Replacements in an antibody Fv modelled against a tick BED-type domain-containing protein

The target was a BED-type domain-containing protein from Ixodidae.

Target sequence: MSKLRGYKESYLKFGFVNIGGKPQCVLCGEVLALSSMVPTKLTRHLRTKHPSYQDKDIEFFETKKRQLESQKLDNPNKVRSKLS

Starting heavy (HC) and light (LC) chains, each numbered sequentially: VH: DVQLQESGPSLVKPSQTLSLTCSVTGDSVSRGLWSWIRKFPGNRLEYMGYVFSRYIIHYNPSLKSRISITRDTSKNQYYLDLNSVTTEDTATYYCANDGLAYWGQGTLVTVSA VL: DIVLTQSPATLSVTPGNSVSLSCRASQSLEDNFHWYQQKSHESPRLLIKFISELESGIPSRFSGSGSGTDFTLSINSVETEDFGMYFCQQDRSEPWTFGGGTKLEIK

Co-folded model of the target and the binder:
């Protein structure tokens, strides 16, 4: 095994995944600016956009991550289709 | 308007645990970040940590395993516990809301034999 | 830890004159930089968030500017109620830190 440290999931506990260096919310799919990859901005998103999910554990967000990934696979060109 | 008020002892002996309560009105401690900050003699401010949820809590590494920040959403309060205090923990302690927009009045805690 | 260095330590000013207070960071902060005022026997008060966003209820004579590692708080036409301590603060990197403060006093 290489000496590389394992991938850190520090953002998933806030409900975010790293996509292209930017945080993406697993609850609503919103991608925030690169500068928002810090706890103060990630928690602000939860507090303001998803207040009922603030107290969820990491497994809840892992399930949402898999659901978001499944949506991308089922519709790889999906960007909030206006006809759907 | 959000209001915060610290309460607890003003004098604590070395090696004991310092325990403070922040009582919040005008907002719910179940939402947002809730912080503890202290100001030492000489006007130095130190950010101690925050609680956001049962799973997202941050402690300043300078306090190592001595610090605990918890909350009780039914009472709309959150708490600071600081173990094994020394005279160097003498400070004015503040609680503050998300974004540090509103602060409590502050409570002076003296650690003295 | 990110060190915030404020200068000058003390600034004496006659009311009606304008002043600038400096804060320099040991690392780039993006916009995770804020200013607080603390008067004698009072709690700190948020003045400016995210470098330049004036907090609700703060007089427009206060303004913030800067980027990267160099930040400035400006007070246009200082009033007697403005005297006290001013602190900068960063929340870019944990542990979050404060500057050592600038005392604004009457000349």
């Amino acid at each position: 095994m290489s000496k590389l440290r394992g991938y850190k999931e520090s953002y998933l506990k806030f409900g975010f995944v790293n996509i292209g260096g930017k945080p993406q919310c697993v609850l609503c799919g919103e991608v925030l600016a690169l500068s928002s990859m810090v706890p103060t901005k990630l928690t602000r998103h939860l507090r303001t956009k998803h207040p009922s999910y603030q107290d969820k554990d990491i497994e809840f967000f892992e399930t949402k991550k898999r659901q978001l990934e499944s949506q991308k696979l089922d519709n790889p060109n999906k960007v909030r289709s206006k006809l759907s | 308007d959000v209001q915060l008020q610290e309460s607890g002892p003003s004098l604590v002996k070395p090696s004991q645990t310092l325990s403070l309560t922040c009582s919040v009105t005008g907002d719910s401690v179940s939402r947002g970040l809730w912080s503890w900050i202290r100001k030492f003699p000489g006007n130095r401010l130190e950010y101690m940590g925050y609680v956001f949820s049962r799973y997202i809590i941050h402690y300043n590494p300078s306090l190592k395993s001595r610090i605990s920040i918890t909350r009780d959403t039914s009472k709309n309060q959150y708490y600071l516990d600081l173990n094994s205090v020394t005279t160097e923990d003498t400070a004015t302690y503040y609680c503050a809301n998300d974004g540090l927009a509103y602060w409590g009045q502050g409570t002076l805690v003296t650690v003295s034999a | 830890d990110i060190v915030l260095t404020q200068s000058p330590a003390t600034l004496s000013v006659t009311p009606g004159n304008s002043v600038s207070l400096s804060c320099r960071a040991s690392q780039s902060l993006e916009d995770n930089f804020h200013w607080y005022q603390q008067k004698s026997h009072e709690s700190p008060r948020l003045l400016i968030k995210f470098i330049s966003e004036l907090e609700s209820g703060i007089p427009s004579r206060f303004s913030g500017s800067g980027s990267g590692t160099d930040f400035t708080l400006s007070i246009n036409s200082v009033e007697t109620e403005d005297f006290g301590m001013y602190f900068c603060q960063q929340d870019r990197s944990e542990p979050w830190t404060f500057g050592g403060g600038t005392k604004l006093e009457i000349k």

All structures and outcomes were computed by a prediction model, not measured, and may not reflect real binding.

Following the first step, HC S to T at position 30, R to N at 31, I to V at 57 and D to E at 98, the complex showed improved predicted binding, giving a new running best. HC V57 gained a backbone hydrogen bond to target K13, and HC L33 settled against target T40. The salt bridge from HC position 98 to target R47 disappeared, so it seemed dispensable, although no replacement could be credited alone.

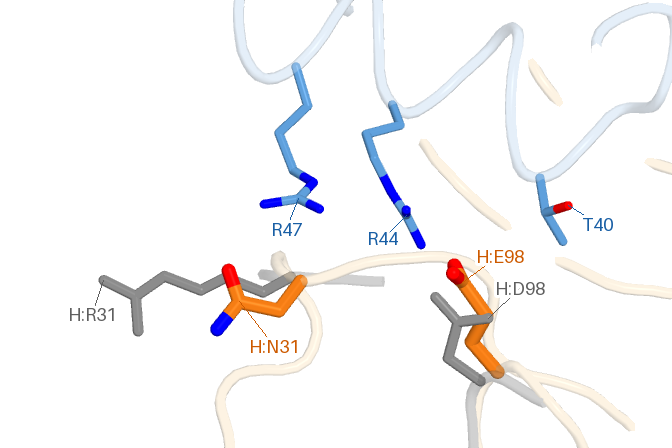
HC D to E at 98 and R to N at 31 near target T40, R44 and R47, with old side chains gray, new ones orange and the target blue. These views use one predicted model apiece and draw its polar contacts as dashes; the discussion ignores those that don't recur across predictions.

According to the prediction, HC Y to D at position 50, R to N at 54 and H to Q at 58, with LC E to D at 94, made the binder far worse at holding the target. No reliable pose emerged. HC Y50 and LC E94 had rested against target P39, which shorter side chains may not have reached.

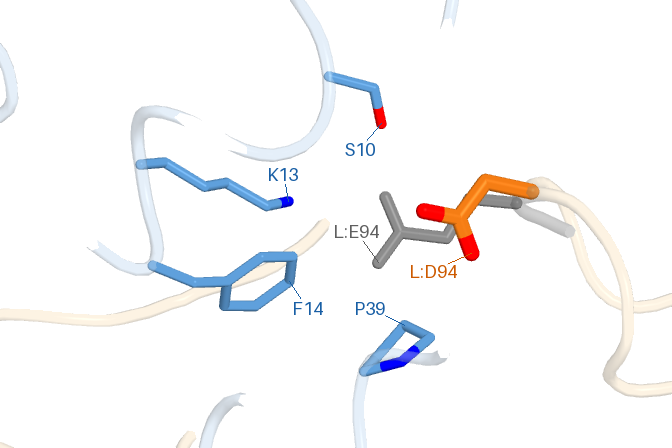
LC E to D at 94 near target S10, K13, F14 and P39.

Introducing HC H to D at position 58 and LC W to Y at 96 was predicted to raise binding, and both were carried forward. The contacts did not explain this: LC Y96 only brushed target P39 and T40, where tryptophan had packed. HC D58 remained marginal to target K13, though its opposite charge may have helped.

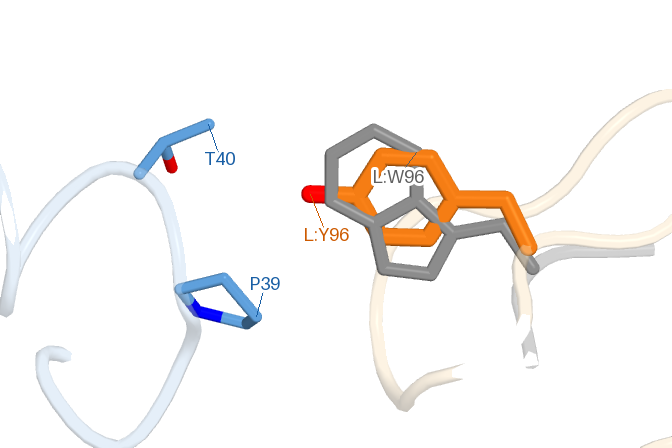
LC W to Y at 96 beside target P39 and T40.

Following HC Y to I at position 50 and R to W at 54, with LC S to E at 93 and Y to L at 96, predicted binding was severely impaired, with no dependable pose. The step removed two tyrosines near target P39 and the positive charge beside target D55, either a plausible cause.

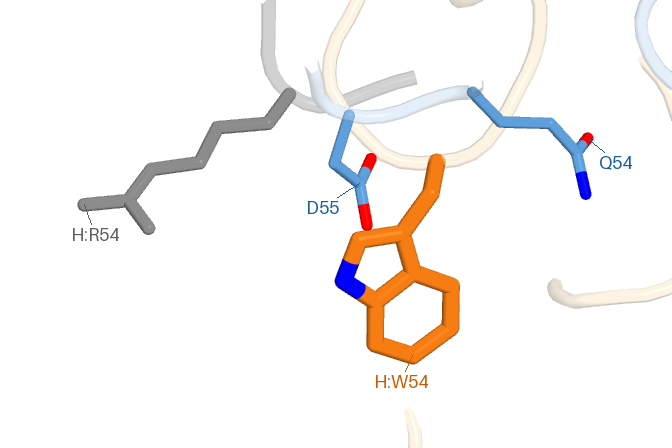
HC R to W at 54 near target Q54 and D55.

In the prediction, HC N to D at position 31 and E to L at 98, with LC S to E at 93 and Y to I at 96, left the binder much worse at holding the target. HC L98 added packing on target P39, but LC I96 made no steady contact, and HC F52 and LC R92 left target R47 and V38, respectively. The added hydrophobic contact apparently did not compensate.

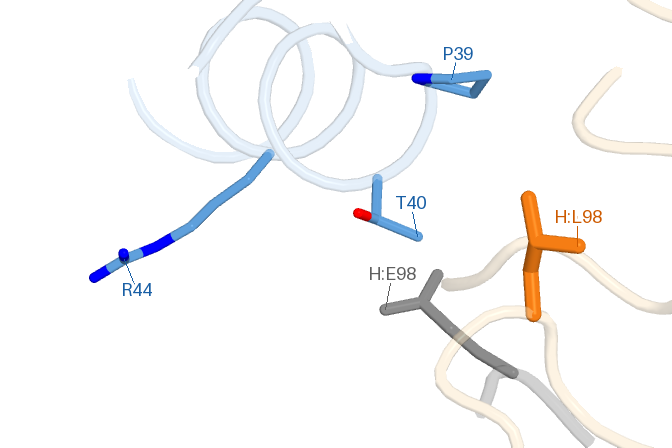
HC E to L at 98 near target P39, T40 and R44.

Introducing HC T to S at position 30, N to S at 31, D to H at 58 and E to D at 98 was expected to lower binding sharply. The shorter HC D98 only grazed target T40, where glutamate had packed. HC S53 and V57 lost their hydrogen bonds to target Q54 and K13, suggesting a looser CDR-H2.

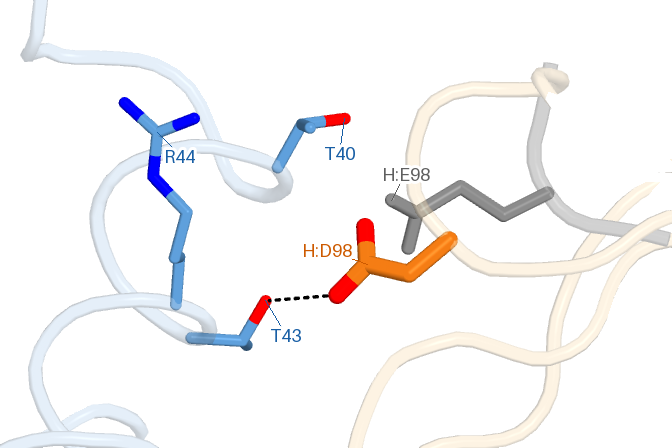
HC E to D at 98 near target T40, T43 and R44.

After HC N to Y at position 31 and R to F at 54, with LC E to M at 30 and R to S at 92, modelled binding was greatly impaired and the pose uncertain. HC R54 had engaged target D55, and LC R92 had lain against target V38. Phenylalanine lacked the former's charge, and serine the latter's reach.

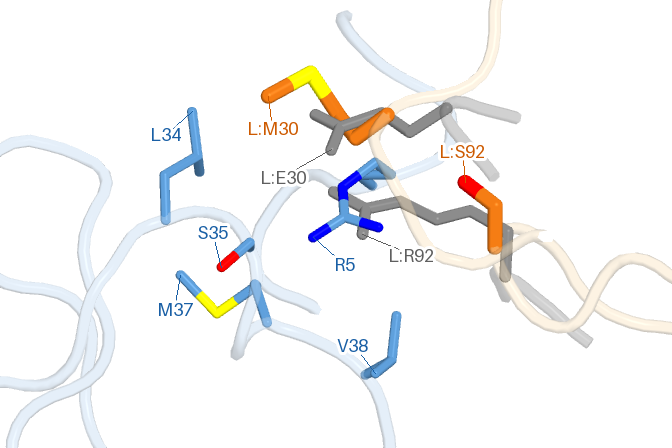
LC R to S at 92 and E to M at 30 near target R5, S35 and V38.

According to the prediction, HC I to V at position 56 and LC E to S at 30 made the binder far worse at holding the target. HC V56 still packed on target K13 and F14, and LC S30 now met target S35. However, HC F52, S53 and R54 each lost a contact, so the smaller valine may have reseated CDR-H2.

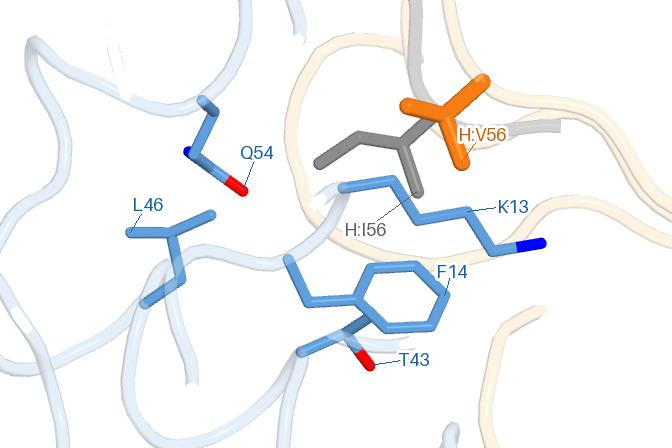
HC I to V at 56 near target K13, F14 and L46.

Introducing HC F to L at position 52, Y to R at 55 and E to R at 98, with LC Y to R at 96, was predicted to lower binding greatly. No trustworthy pose remained. HC F52 had covered target T43, R47 and Q54, and HC Y55 target D55 to D57. Losing these rings, or adding three arginines against a lysine- and arginine-rich target, could account for this.

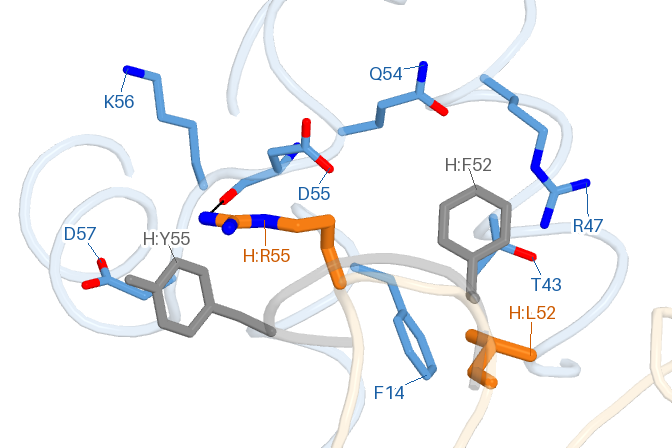
HC F to L at 52 and Y to R at 55 near target T43, R47 and Q54 to D57.

Following HC T to E at position 30 and G to Y at 32, the complex showed much poorer predicted binding. Both CDR-H1 positions still only skimmed target R47. HC L33 lost its packing on target T43 and LC E94 its salt bridge to target K13, perhaps because bulk in place of glycine disturbed the fit.

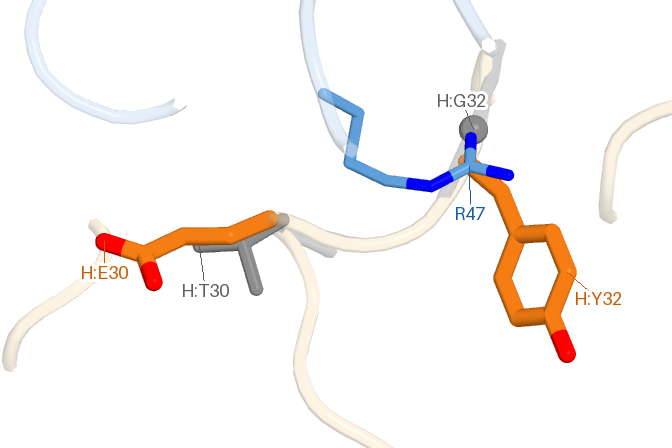
HC T to E at 30 and G to Y at 32 near target R47.

By the prediction, HC L to M at position 100 and A to D at 101, with LC E to Y at 30 and N to Q at 32, made the binder better at holding the target, and this design became the running best. In CDR-L1, Y30 and the longer Q32 packed on target S35 and V38, which their predecessors had only grazed. LC R92 gained a hydrogen bond to the target M37 backbone, and LC E94 packed on target Y11. Neither HC replacement made steady contact, which pointed to the LC pair without isolating it.

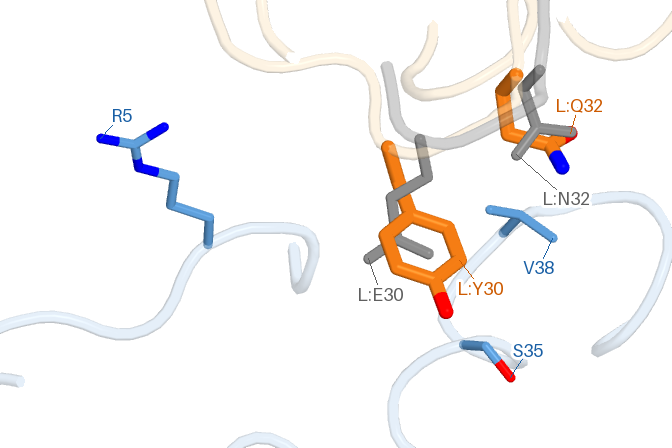
LC E to Y at 30 and N to Q at 32 near target R5, S35 and V38.

Introducing HC G to D at position 32, L to Q at 33 and S to N at 53, with LC Y to F at 30, was expected to lower binding steeply. The pose was unresolved. Polar glutamine may have been a poor substitute for HC L33 against target T40 and T43, and asparagine may have upset the hydrogen bond from HC S53 to the target Q54 backbone.

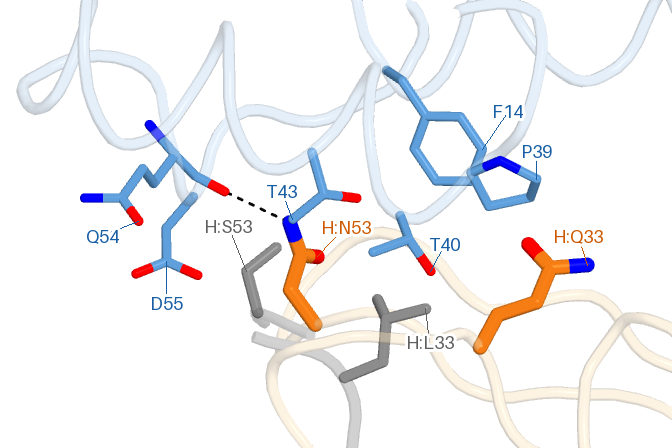
HC S to N at 53 and L to Q at 33 near target T40, T43 and Q54.

Following HC G to D at position 32 and Y to F at 55, with LC S to T at 28 and R to Q at 92, computed binding was heavily impaired. HC F55 still packed on target D55 and D57, but the pose shifted. LC Q92 bonded to target K8 instead of M37, and LC Y30 left target S35, suggesting that the LC had lost its footing.

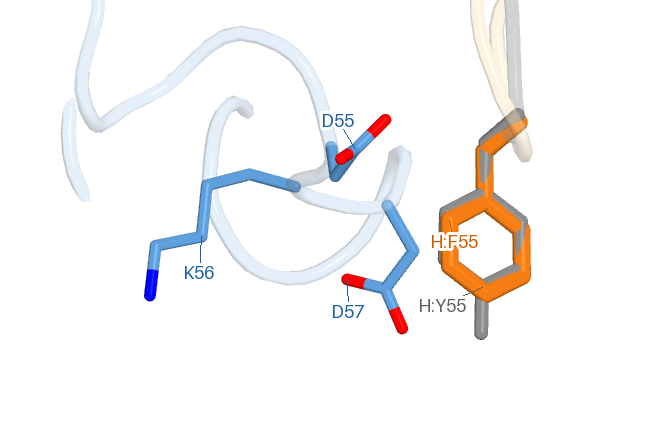
HC Y to F at 55 beside target D55, K56 and D57.

According to the prediction, HC G to N at position 32, with LC Q to N at 32, E to T at 94 and Y to W at 96, made the binder much worse at holding the target. LC E94 had formed backbone hydrogen bonds with target K8 and Y11 and a salt bridge with K13, whereas the short, neutral threonine only brushed target P39. LC N32 also loosened on target V38. These losses probably outweighed the packing of LC W96 on target T40.

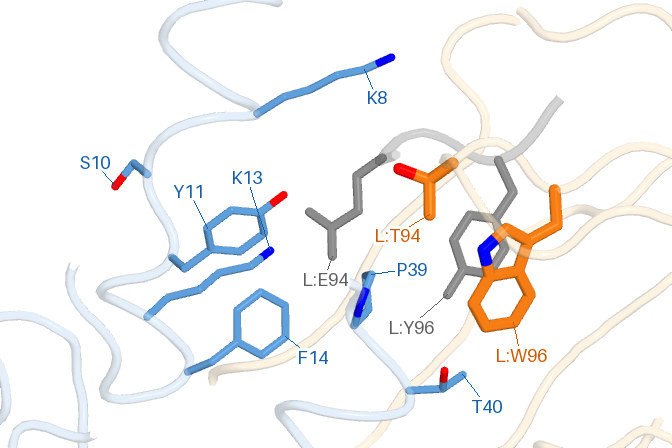
LC E to T at 94 and Y to W at 96 near target K8, Y11, K13, P39 and T40.

Introducing HC T to Q at position 30, L to Y at 33, Y to R at 55 and I to E at 56 was predicted to lower binding drastically, leaving no credible pose. Tyrosine may have crowded target T40 and T43, while glutamate put a charge where HC I56 had packed on target K13 and F14.

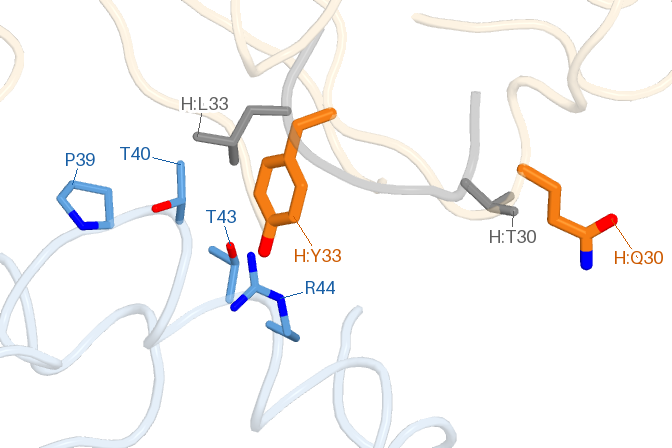
HC L to Y at 33 and T to Q at 30 near target P39, T40, T43 and R44.

After HC Y to F at position 50 and I to F at 56, the complex showed far weaker predicted binding and could not be placed reliably. Both positions faced target K13 and F14. A second ring there may have been too bulky, or the HC Y50 hydroxyl mattered more than its faint contacts implied.

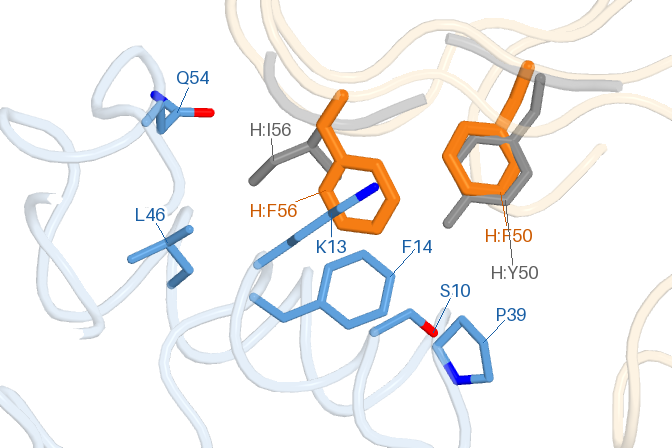
HC I to F at 56 and Y to F at 50 near target K13, F14 and P39.

In the prediction, HC G to P at position 32 and L to S at 33, with LC S to R at 28 and Y to K at 96, made the binder far worse at holding the target. No convincing pose was found. Proline may have strained CDR-H1, and serine offered little to replace leucine against target T40 and T43.

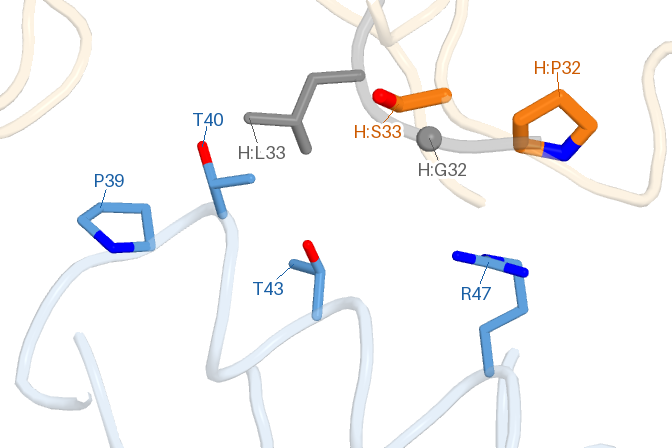
HC L to S at 33 and G to P at 32 near target T40, T43 and R47.

Introducing HC G to T at position 32, Y to F at 50 and S to T at 53, with LC R to Y at 92, was expected to lower binding greatly. The pose was indeterminate. HC S53 and LC R92 had hydrogen-bonded to the target backbone at Q54 and M37, which a branched side chain and a rigid ring might not have managed.

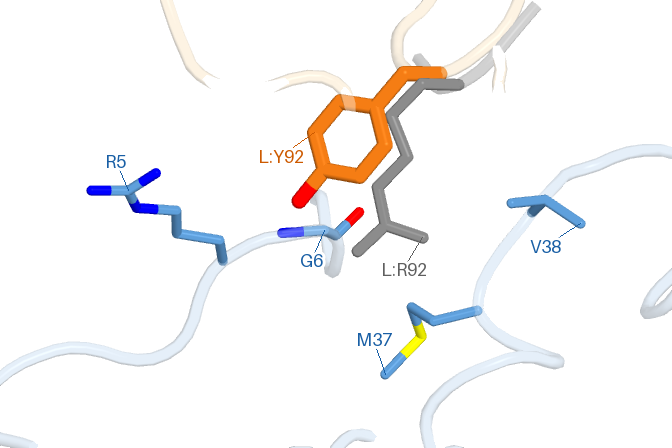
LC R to Y at 92 near target R5, G6, M37 and V38.

The overall best design combined steps 1, 3 and 11. Its predicted binding was far better than at the start, and its interface was modelled with confidence.

Final sequences: VH: DVQLQESGPSLVKPSQTLSLTCSVTGDSVTNGLWSWIRKFPGNRLEYMGYVFSRYIVDYNPSLKSRISITRDTSKNQYYLDLNSVTTEDTATYYCANEGMDYWGQGTLVTVSA VL: DIVLTQSPATLSVTPGNSVSLSCRASQSLYDQFHWYQQKSHESPRLLIKFISELESGIPSRFSGSGSGTDFTLSINSVETEDFGMYFCQQDRSEPYTFGGGTKLEIK

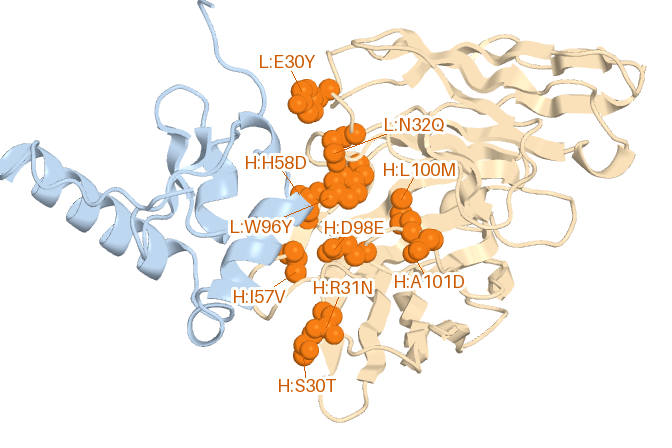
The final complex, with the target pale blue, the binder pale orange and side chains that differ from the start as orange spheres.

The predictions favored an interface carried largely by CDR-H2: aromatic HC F52 on target T43, R47 and Q54, small HC S53 bonded to the Q54 backbone, and HC R54 and aromatic Y55 at D55. Branched, hydrophobic HC I56 lay on target K13 and F14, with HC V57 bonded to K13 through its backbone. Target T40 was covered by aliphatic HC L33 and the long side chain of HC E98. On the LC, the predictions favored side chains with reach: Y30 on target S35, Q32 and R92 on V38, and acidic E94 spanning Y11, K13 and P39. They disfavored designs that replaced HC G32, L33, Y50, R54 or I56, or LC R92 or E94, or that put a non-aromatic residue at LC 96. Because every step combined replacements, these single-position preferences remained inferences.